Substitutions in a minibinder against a halobacterial endoribonuclease L-PSP

The target was endoribonuclease L-PSP from Halobacteria, or possibly one domain of it. Its sequence was: MKRIISTSDAPEAIGAYSQATAAGDLLFSAGQIALTPEGEMLADEPVAVQTRQCLENIKAILESEGLSTQHVLKTTIYLDDIADFEEANEAYGEYFADNPPARSAFEVGALPKGAAVEIEAIATTE

The site was strongly acidic. It comprised a loop from E40 to P46, a patch formed by D80, D81, A83, D84 and E87, and a loop bearing K113, G114 and A116. All structures and effects on binding described here were computed, and none was measured.

The starting binder had 63 residues: GLFKPFAKKFKSKEEYYAYMEAAREKLKEKLKAAGELSEEEKLEEIIEFGRQMRKAYRELLAQ

Predicted structure:
Amino acid sequence: MKRIISTSDAPEAIGAYSQATAAGDLLFSAGQIALTPEGEMLADEPVAVQTRQCLENIKAILESEGLSTQHVLKTTIYLDDIADFEEANEAYGEYFADNPPARSAFEVGALPKGAAVEIEAIATTE
Amino acid sequence: GLFKPFAKKFKSKEEYYAYMEAAREKLKEKLKAAGELSEEEKLEEIIEFGRQMRKAYRELLAQ
């Protein structure tokens, strides 16, 4: 049965989407850009700073369900410019050093609000 | 667009952030003064600004 997940510790979902949804043993986060829970958009910060904010947002969503980054099975990293990959990857590694999830990373044409990076996650609820 | 490409090299992260903060404020002022720009056109200016600043930051890190 589908569950809608919402927490005040992650940026408010404004529009036709939820911060995350879950069904059975799987949770699916919305793609996260470097928007803080208070509504500040960090679009002009270096990609490492933006990557950390994306992952803090995902972490907050997981924690609202009693989960941690260790429950993440798959991430997808969307980059405004693939030249930023090494910097994004270093920041990303701070969150996924042990038993990291499967990952895709690639460049897209543009991201919302001028973001340099967007990250989404699929996690196990077990 | 409102923010012209540049080739400035920065010597430190401190110099980069000082420049970026000032340039961001100038862009905000130009966007306010450009009252006939659509929201999409304003977003394109923000995207281009971010791309150029991040390129300069990558070059700083590569020194």
């Amino acid at each position: 049965m589908k569950r809608i997940i919402s927490t005040s510790d992650a940026p408010e979902a404004i529009g036709a989407y939820s911060q995350a949804t879950a069904a059975g043993d799987l949770l699916f986060s919305a793609g996260q850009i470097a928007l803080t829970p208070e509504g500040e958009m960090l679009a002009d910060e270096p990609v490492a700073v933006q990557t950390r904010q994306c992952l803090e947002n995902i972490k907050a969503i997981l924690e609202s369900e009693g989960l941690s980054t260790q429950h993440v099975l798959k991430t997808t990293i969307y980059l405004d410019d693939i030249a930023d990959f090494e910097e994004a990857n270093e920041a990303y590694g701070e969150y996924f050093a042990d038993n990291p999830p499967a990952r895709s990373a690639f460049e897209v044409g543009a991201l919302p609000k001028g973001a340099a990076v967007e990250i989404e996650a699929i996690a196990t609820t077990e | 667009g409102l923010f012209k490409p540049f080739a400035k090299k920065f010597k430190s992260k401190e110099e980069y952030y000082a420049y970026m903060e000032a340039a961001r404020e100038k862009l905000k002022e130009k966007l306010k003064a450009a009252g006939e720009l659509s929201e999409e056109e304003k977003l394109e200016e923000i995207i281009e600004f971010g791309r150029q600043m991040r390129k300069a930051y990558r070059e700083l890190l590569a020194q």

In its first helix, Y16, Y17, M20 and R24 met target D44, E45 and P46. In its second, L43 lay against target K113, F49 and Y57 flanked the acidic loop, and R51, R54 and R58 formed salt bridges with the aspartate patch.

The first design combined I47R and K55L in the second helix, and our calculations indicated that it strongly disfavored complex formation relative to the start. Binder I47 had only grazed target G114, and K55 had no persistent partner. The variant could not be placed reliably, so the cause remained unclear, but an extra arginine was evidently not sufficient, even against an acidic surface.

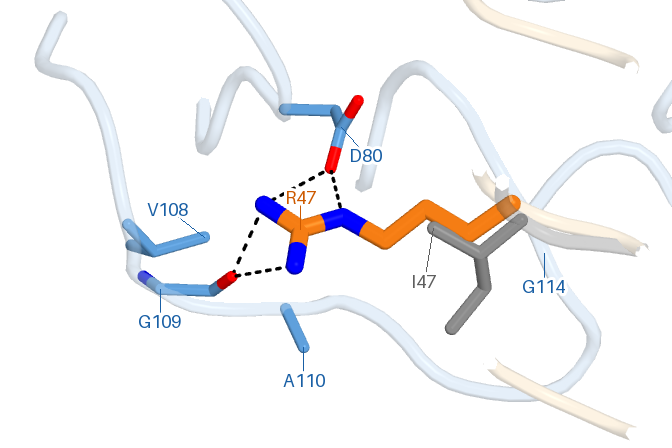
I47R near target D80, G109 and G114, with the old side chain in gray, the new one in orange and target residues in blue. These views use one predicted model apiece and draw its polar contacts as dashes; some don't hold up in repeat predictions, and the text doesn't count them.

R51K with R54H likely made the binder much looser than the start. Both arginines had formed salt bridges with target D80, while R51 also hydrogen-bonded to the backbone of target G109 and R54 to that of A43. No dependable binding mode emerged. Lysine offers fewer hydrogen-bond donors, and histidine is shorter and mostly neutral, so the pair may have been unable to sustain this network.

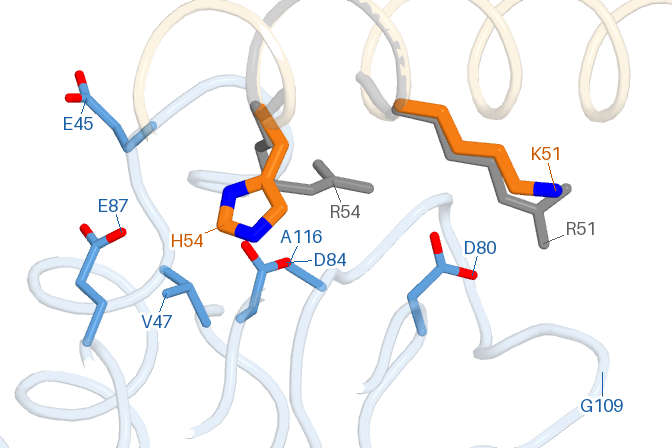
R54H and R51K, laid onto the earlier pose, near target D80, D84 and G109.

For F6E with K28R, the predicted result was a gain in binding, and both substitutions were kept. Loop position 6 had no lasting target contact in either form. In the first helix, K28 had also lacked one, whereas R28 formed salt bridges with target E40 and D44 and a hydrogen bond to the M41 backbone. The pose shifted, bringing binder Y17 to target E87, while R51 lost its D80 and G109 bonds and L43 left target K113. Arginine's ability to engage several acceptors at once offered a plausible explanation, although K28R was not tested alone.

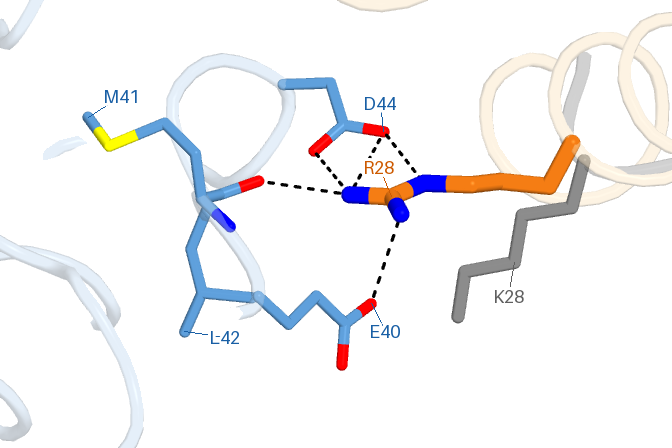
K28R near target E40, M41 and D44, with the old binder laid onto the new pose.

L43K, I46K, R58E and L61K, all in the second helix, were together predicted to be highly detrimental relative to the best design so far. Binder L43 had rested on target M41, I46 on A43 and D44, and L61 lightly on A83. R58 had paired with target D80, D81 and D84. The new complex was too uncertain to interpret. A glutamate facing three aspartates was a likely source of repulsion, but three hydrophobic side chains had been lost as well.

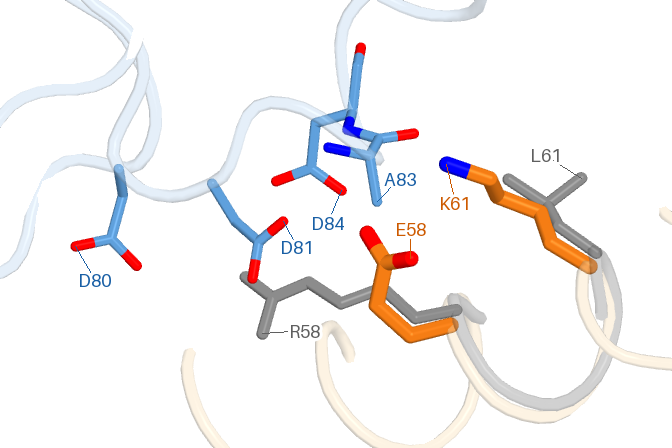
R58E and L61K, laid onto the earlier pose, near target D80, D81, A83 and D84.

Our calculations indicated that R28Y with R54H strongly disfavored complex formation. The design removed the arginine that gripped target E40 and D44, along with the one that hydrogen-bonded to the backbones of target A43 and G114 and lay against V47 and A116. No reliable pose was found, possibly because each helix had lost a positively charged anchor.

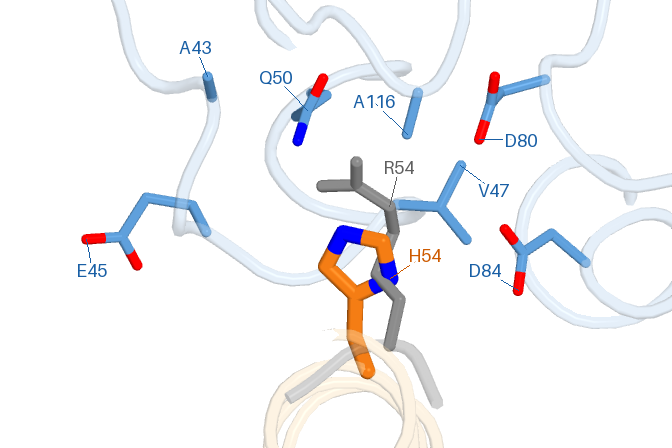
R54H near target A43, V47, D80 and A116.

E21D, I46K, I47V and Q52A together likely made the binder tighter, and all four were carried forward. Binder positions 21 and 52 stayed out of steady contact. K46 gave up the isoleucine's contact with target A43, remained against D44 and added a salt bridge to E40, while the smaller V47 touched target G114 but no longer K113. Binder R28 exchanged target E40 for E45, R54 regained D80 and L43 returned to K113, although R24 lost its bridge to D44. Lysine appeared well suited to the acidic loop, which suggested that I46K had not by itself caused the earlier loss.

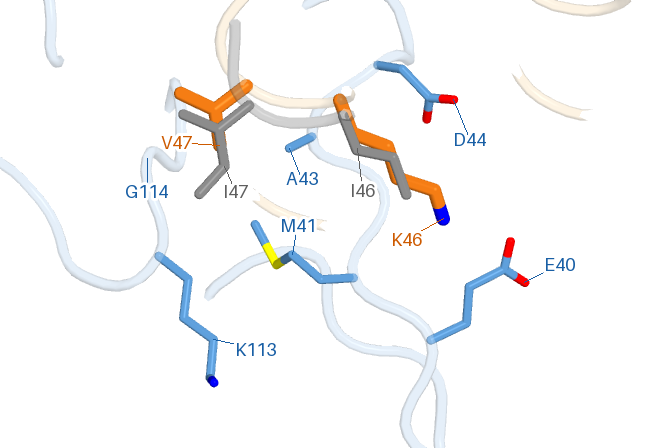
I46K and I47V near target E40, D44, K113 and G114.

For K46I with R51M, the computed result was a loss relative to the best design so far. The restored isoleucine lay against target A43 and D44 but could not pair with E40, which binder R28 took up in place of E45. R51 had only brushed target G114, and M51 had no regular partner. The result was consistent with a benefit from lysine at position 46, though the removal of a second positive charge may also have mattered.

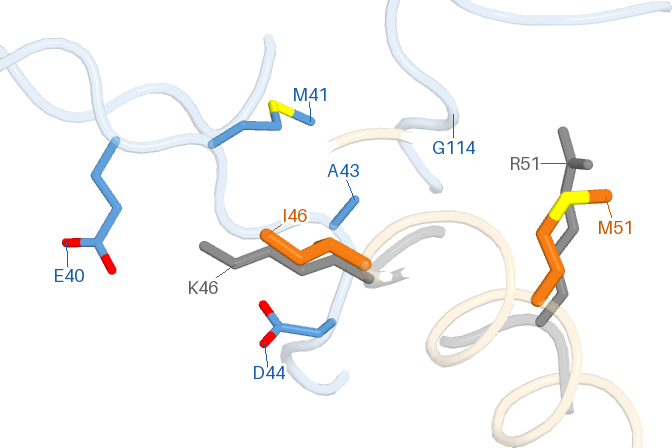
K46I and R51M near target E40, A43, D44 and G114.

The first-helix substitutions Y17F, M20K, A23G and R28Y were likely very detrimental to binding. F17 lacked the hydroxyl that had bonded to target E87, and both F17 and K20 made only marginal contact with the acidic loop. Y28 offered one hydrogen bond to target D44 where arginine had formed salt bridges with D44 and E45, and binder R54 lost its bridge to D80. Position 23 faced no target residue, but glycine there may have destabilized the helix.

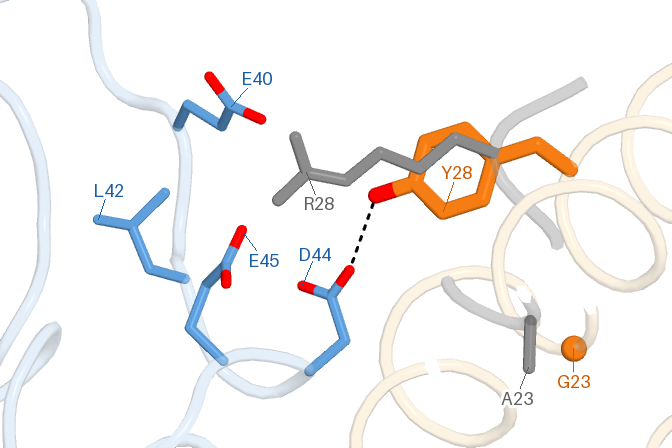
R28Y and A23G near target E40, D44 and E45.

Our calculations indicated that L43N with R54F weighed heavily against complex formation. Binder L43 had sat between target M41 and K113, and R54 had touched target V47 and A116 while pairing with D80. The variant adopted a different pose, with N43 skimming target I82 and F54 lying against E86, E87 and E90. Losing both a hydrophobic contact and a salt bridge probably left the original arrangement unsupported.

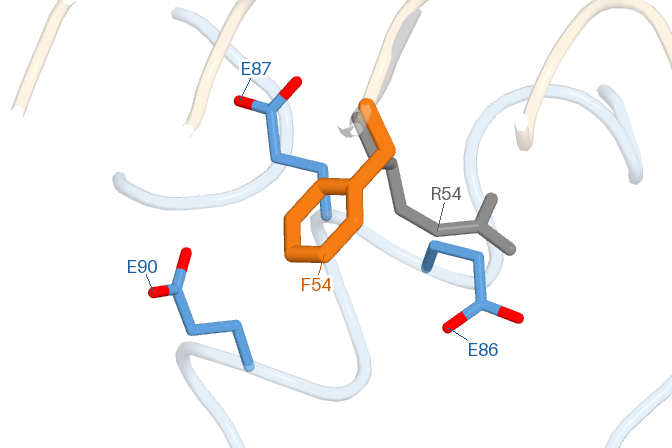
R54F near target E86, E87 and E90, with the old binder laid onto the new pose.

A7P, Y16F, M20F and E25A likely produced a tighter binder, and this became the best design so far. None of the new residues, in the opening loop or the first helix, made steady contact with the target. Binder position 20 withdrew from target E45 and P46, which M53 now covered, and Y17 lost its hydrogen bond to E87. These contacts did not clearly explain the gain. Better internal packing or the removal of a negative charge might have contributed.

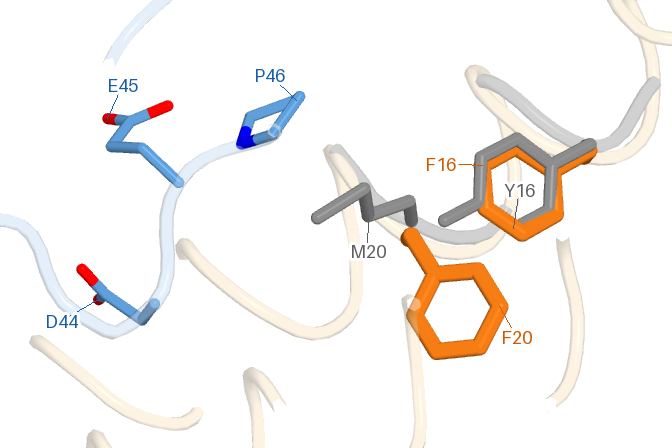
M20F and Y16F near target D44, E45 and P46.

For R24W, R28M, G50Y and R54Q, the predicted result was a large loss in binding. The three arginines had between them formed salt bridges with target E40, D44, E45, D80 and D84, and all their replacements were neutral. Binder G50 had lain close to target A43 and D44, where a tyrosine might not fit. With no trustworthy model of the complex, lost charge and crowding could not be separated.

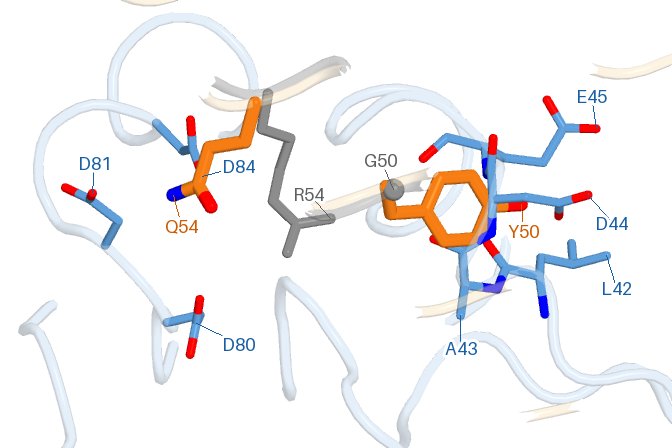
R54Q and G50Y, laid onto the earlier pose, near target A43, D44, D80 and D84.

Y17W, K46W, G50R and R54K were likely to impair binding severely. Tryptophans replaced the binder tyrosine resting on target P46 and the lysine bonded to target E40 and M41. The design also put a long side chain at position 50, beside the acidic loop, and lysine in place of the arginine bridging target D80 and D84. It had no well-defined pose. Net charge was unchanged, so side-chain shape and the placement of charge were the more probable causes.

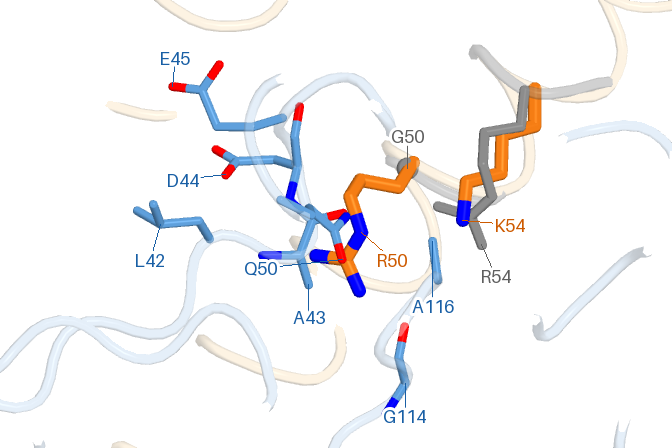
R54K and G50R, laid onto the earlier pose, near target A43, D44, G114 and A116.

Our calculations indicated that Y17H, R24M, R54K and R58E strongly disfavored complex formation. Binder Y17 had covered target P46, R24 had bonded to the D44 backbone and the E45 side chain, and R54 and R58 had shared the aspartate patch. The variant could not be positioned with confidence. Glutamate at 58 again would have faced like charges, here with less positive charge elsewhere to compensate.

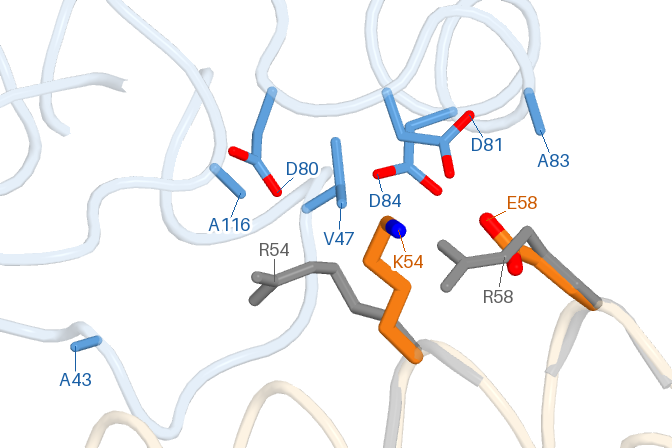
R54K and R58E, laid onto the earlier pose, near target D80, D81 and D84.

R28S with M53Y likely made the binder looser than the best design so far. The short serine retained none of the arginine's salt bridges to target E40, D44 and E45. Y53 touched target P46 but, unlike methionine, not E45, and binder Y17 lost contact with P46. Both positions thus engaged the loop less fully, and either could have accounted for the decline.

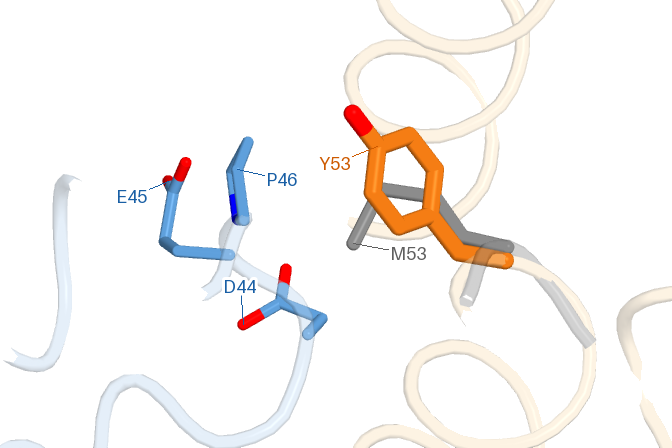
M53Y near target D44, E45 and P46.

For R58H alone, the predicted result was a gain in binding, and the substitution was kept. Histidine preserved the contacts with target D81 and A83 and replaced the salt bridges to D81 and D84 with a hydrogen bond to D84. A full positive charge therefore seemed unnecessary here. A compact hydrogen-bond donor may have fitted better than a flexible arginine, which was also compatible with the poor showing of the glutamate variants.

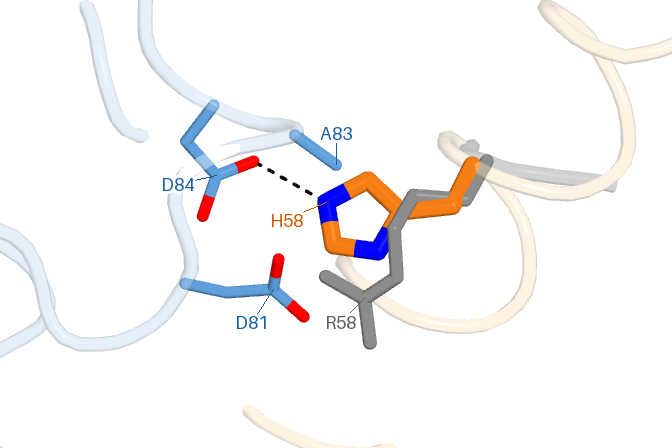
R58H near target D81, A83 and D84.

R24I, K46S, F49M and R54K were likely highly detrimental relative to the best design so far. Binder R24 and K46 had formed salt bridges with target E45 and E40, and both, like F49, had lain against D44. R54 had paired with target D84. No credible pose remained, plausibly because three contacts with the acidic loop were altered along with the arginine at 54.

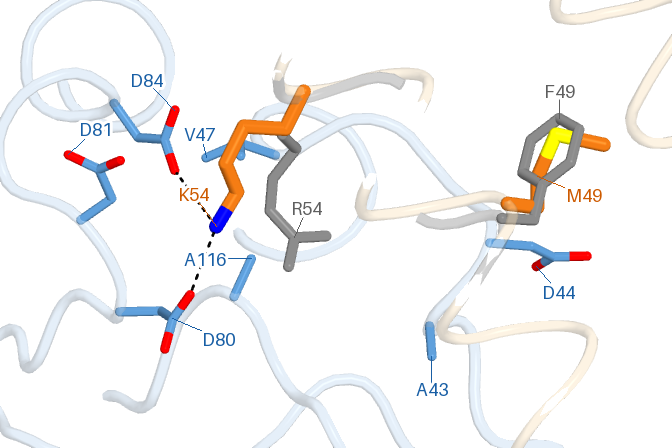
R54K and F49M, laid onto the earlier pose, near target D44, D80 and D84.

The best design overall was the R58H variant, which had a confidently modelled interface and was predicted to bind far better than the start. It carried F6E, A7P, Y16F, M20F, E21D, E25A, K28R, I46K, I47V, Q52A and R58H. Its sequence was: GLFKPEPKKFKSKEEFYAYFDAARAKLREKLKAAGELSEEEKLEEKVEFGRAMRKAYHELLAQ

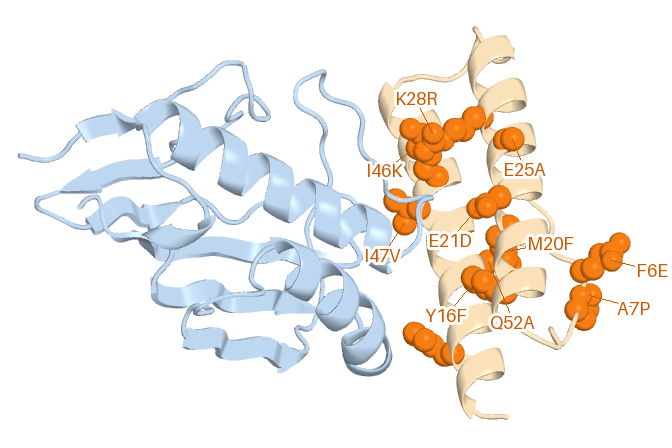
The final complex, with the target in pale blue, the binder in pale orange and side chains that differ from the start as orange spheres.

Overall, the predictions favored long, positively charged side chains around the target's E40, D44 and E45, supplied by binder R24, R28 and K46. They also favored arginine at binder position 54, against target V47, A116 and D84. Every design that replaced it, even with lysine, fared far worse, although it was never changed alone. At position 58, the only isolated substitution favored histidine over arginine beside target D81, A83 and D84. Hydrophobic and aromatic residues completed the modelled interface, with binder Y17 and M53 at target P46, F49 at D44, L43 at M41 and K113, and V47 at G114. On the evidence of combined substitutions, the predictions argued against glutamate at 58, bulky residues in place of G50, and neutral replacements for the basic residues facing the acidic loop.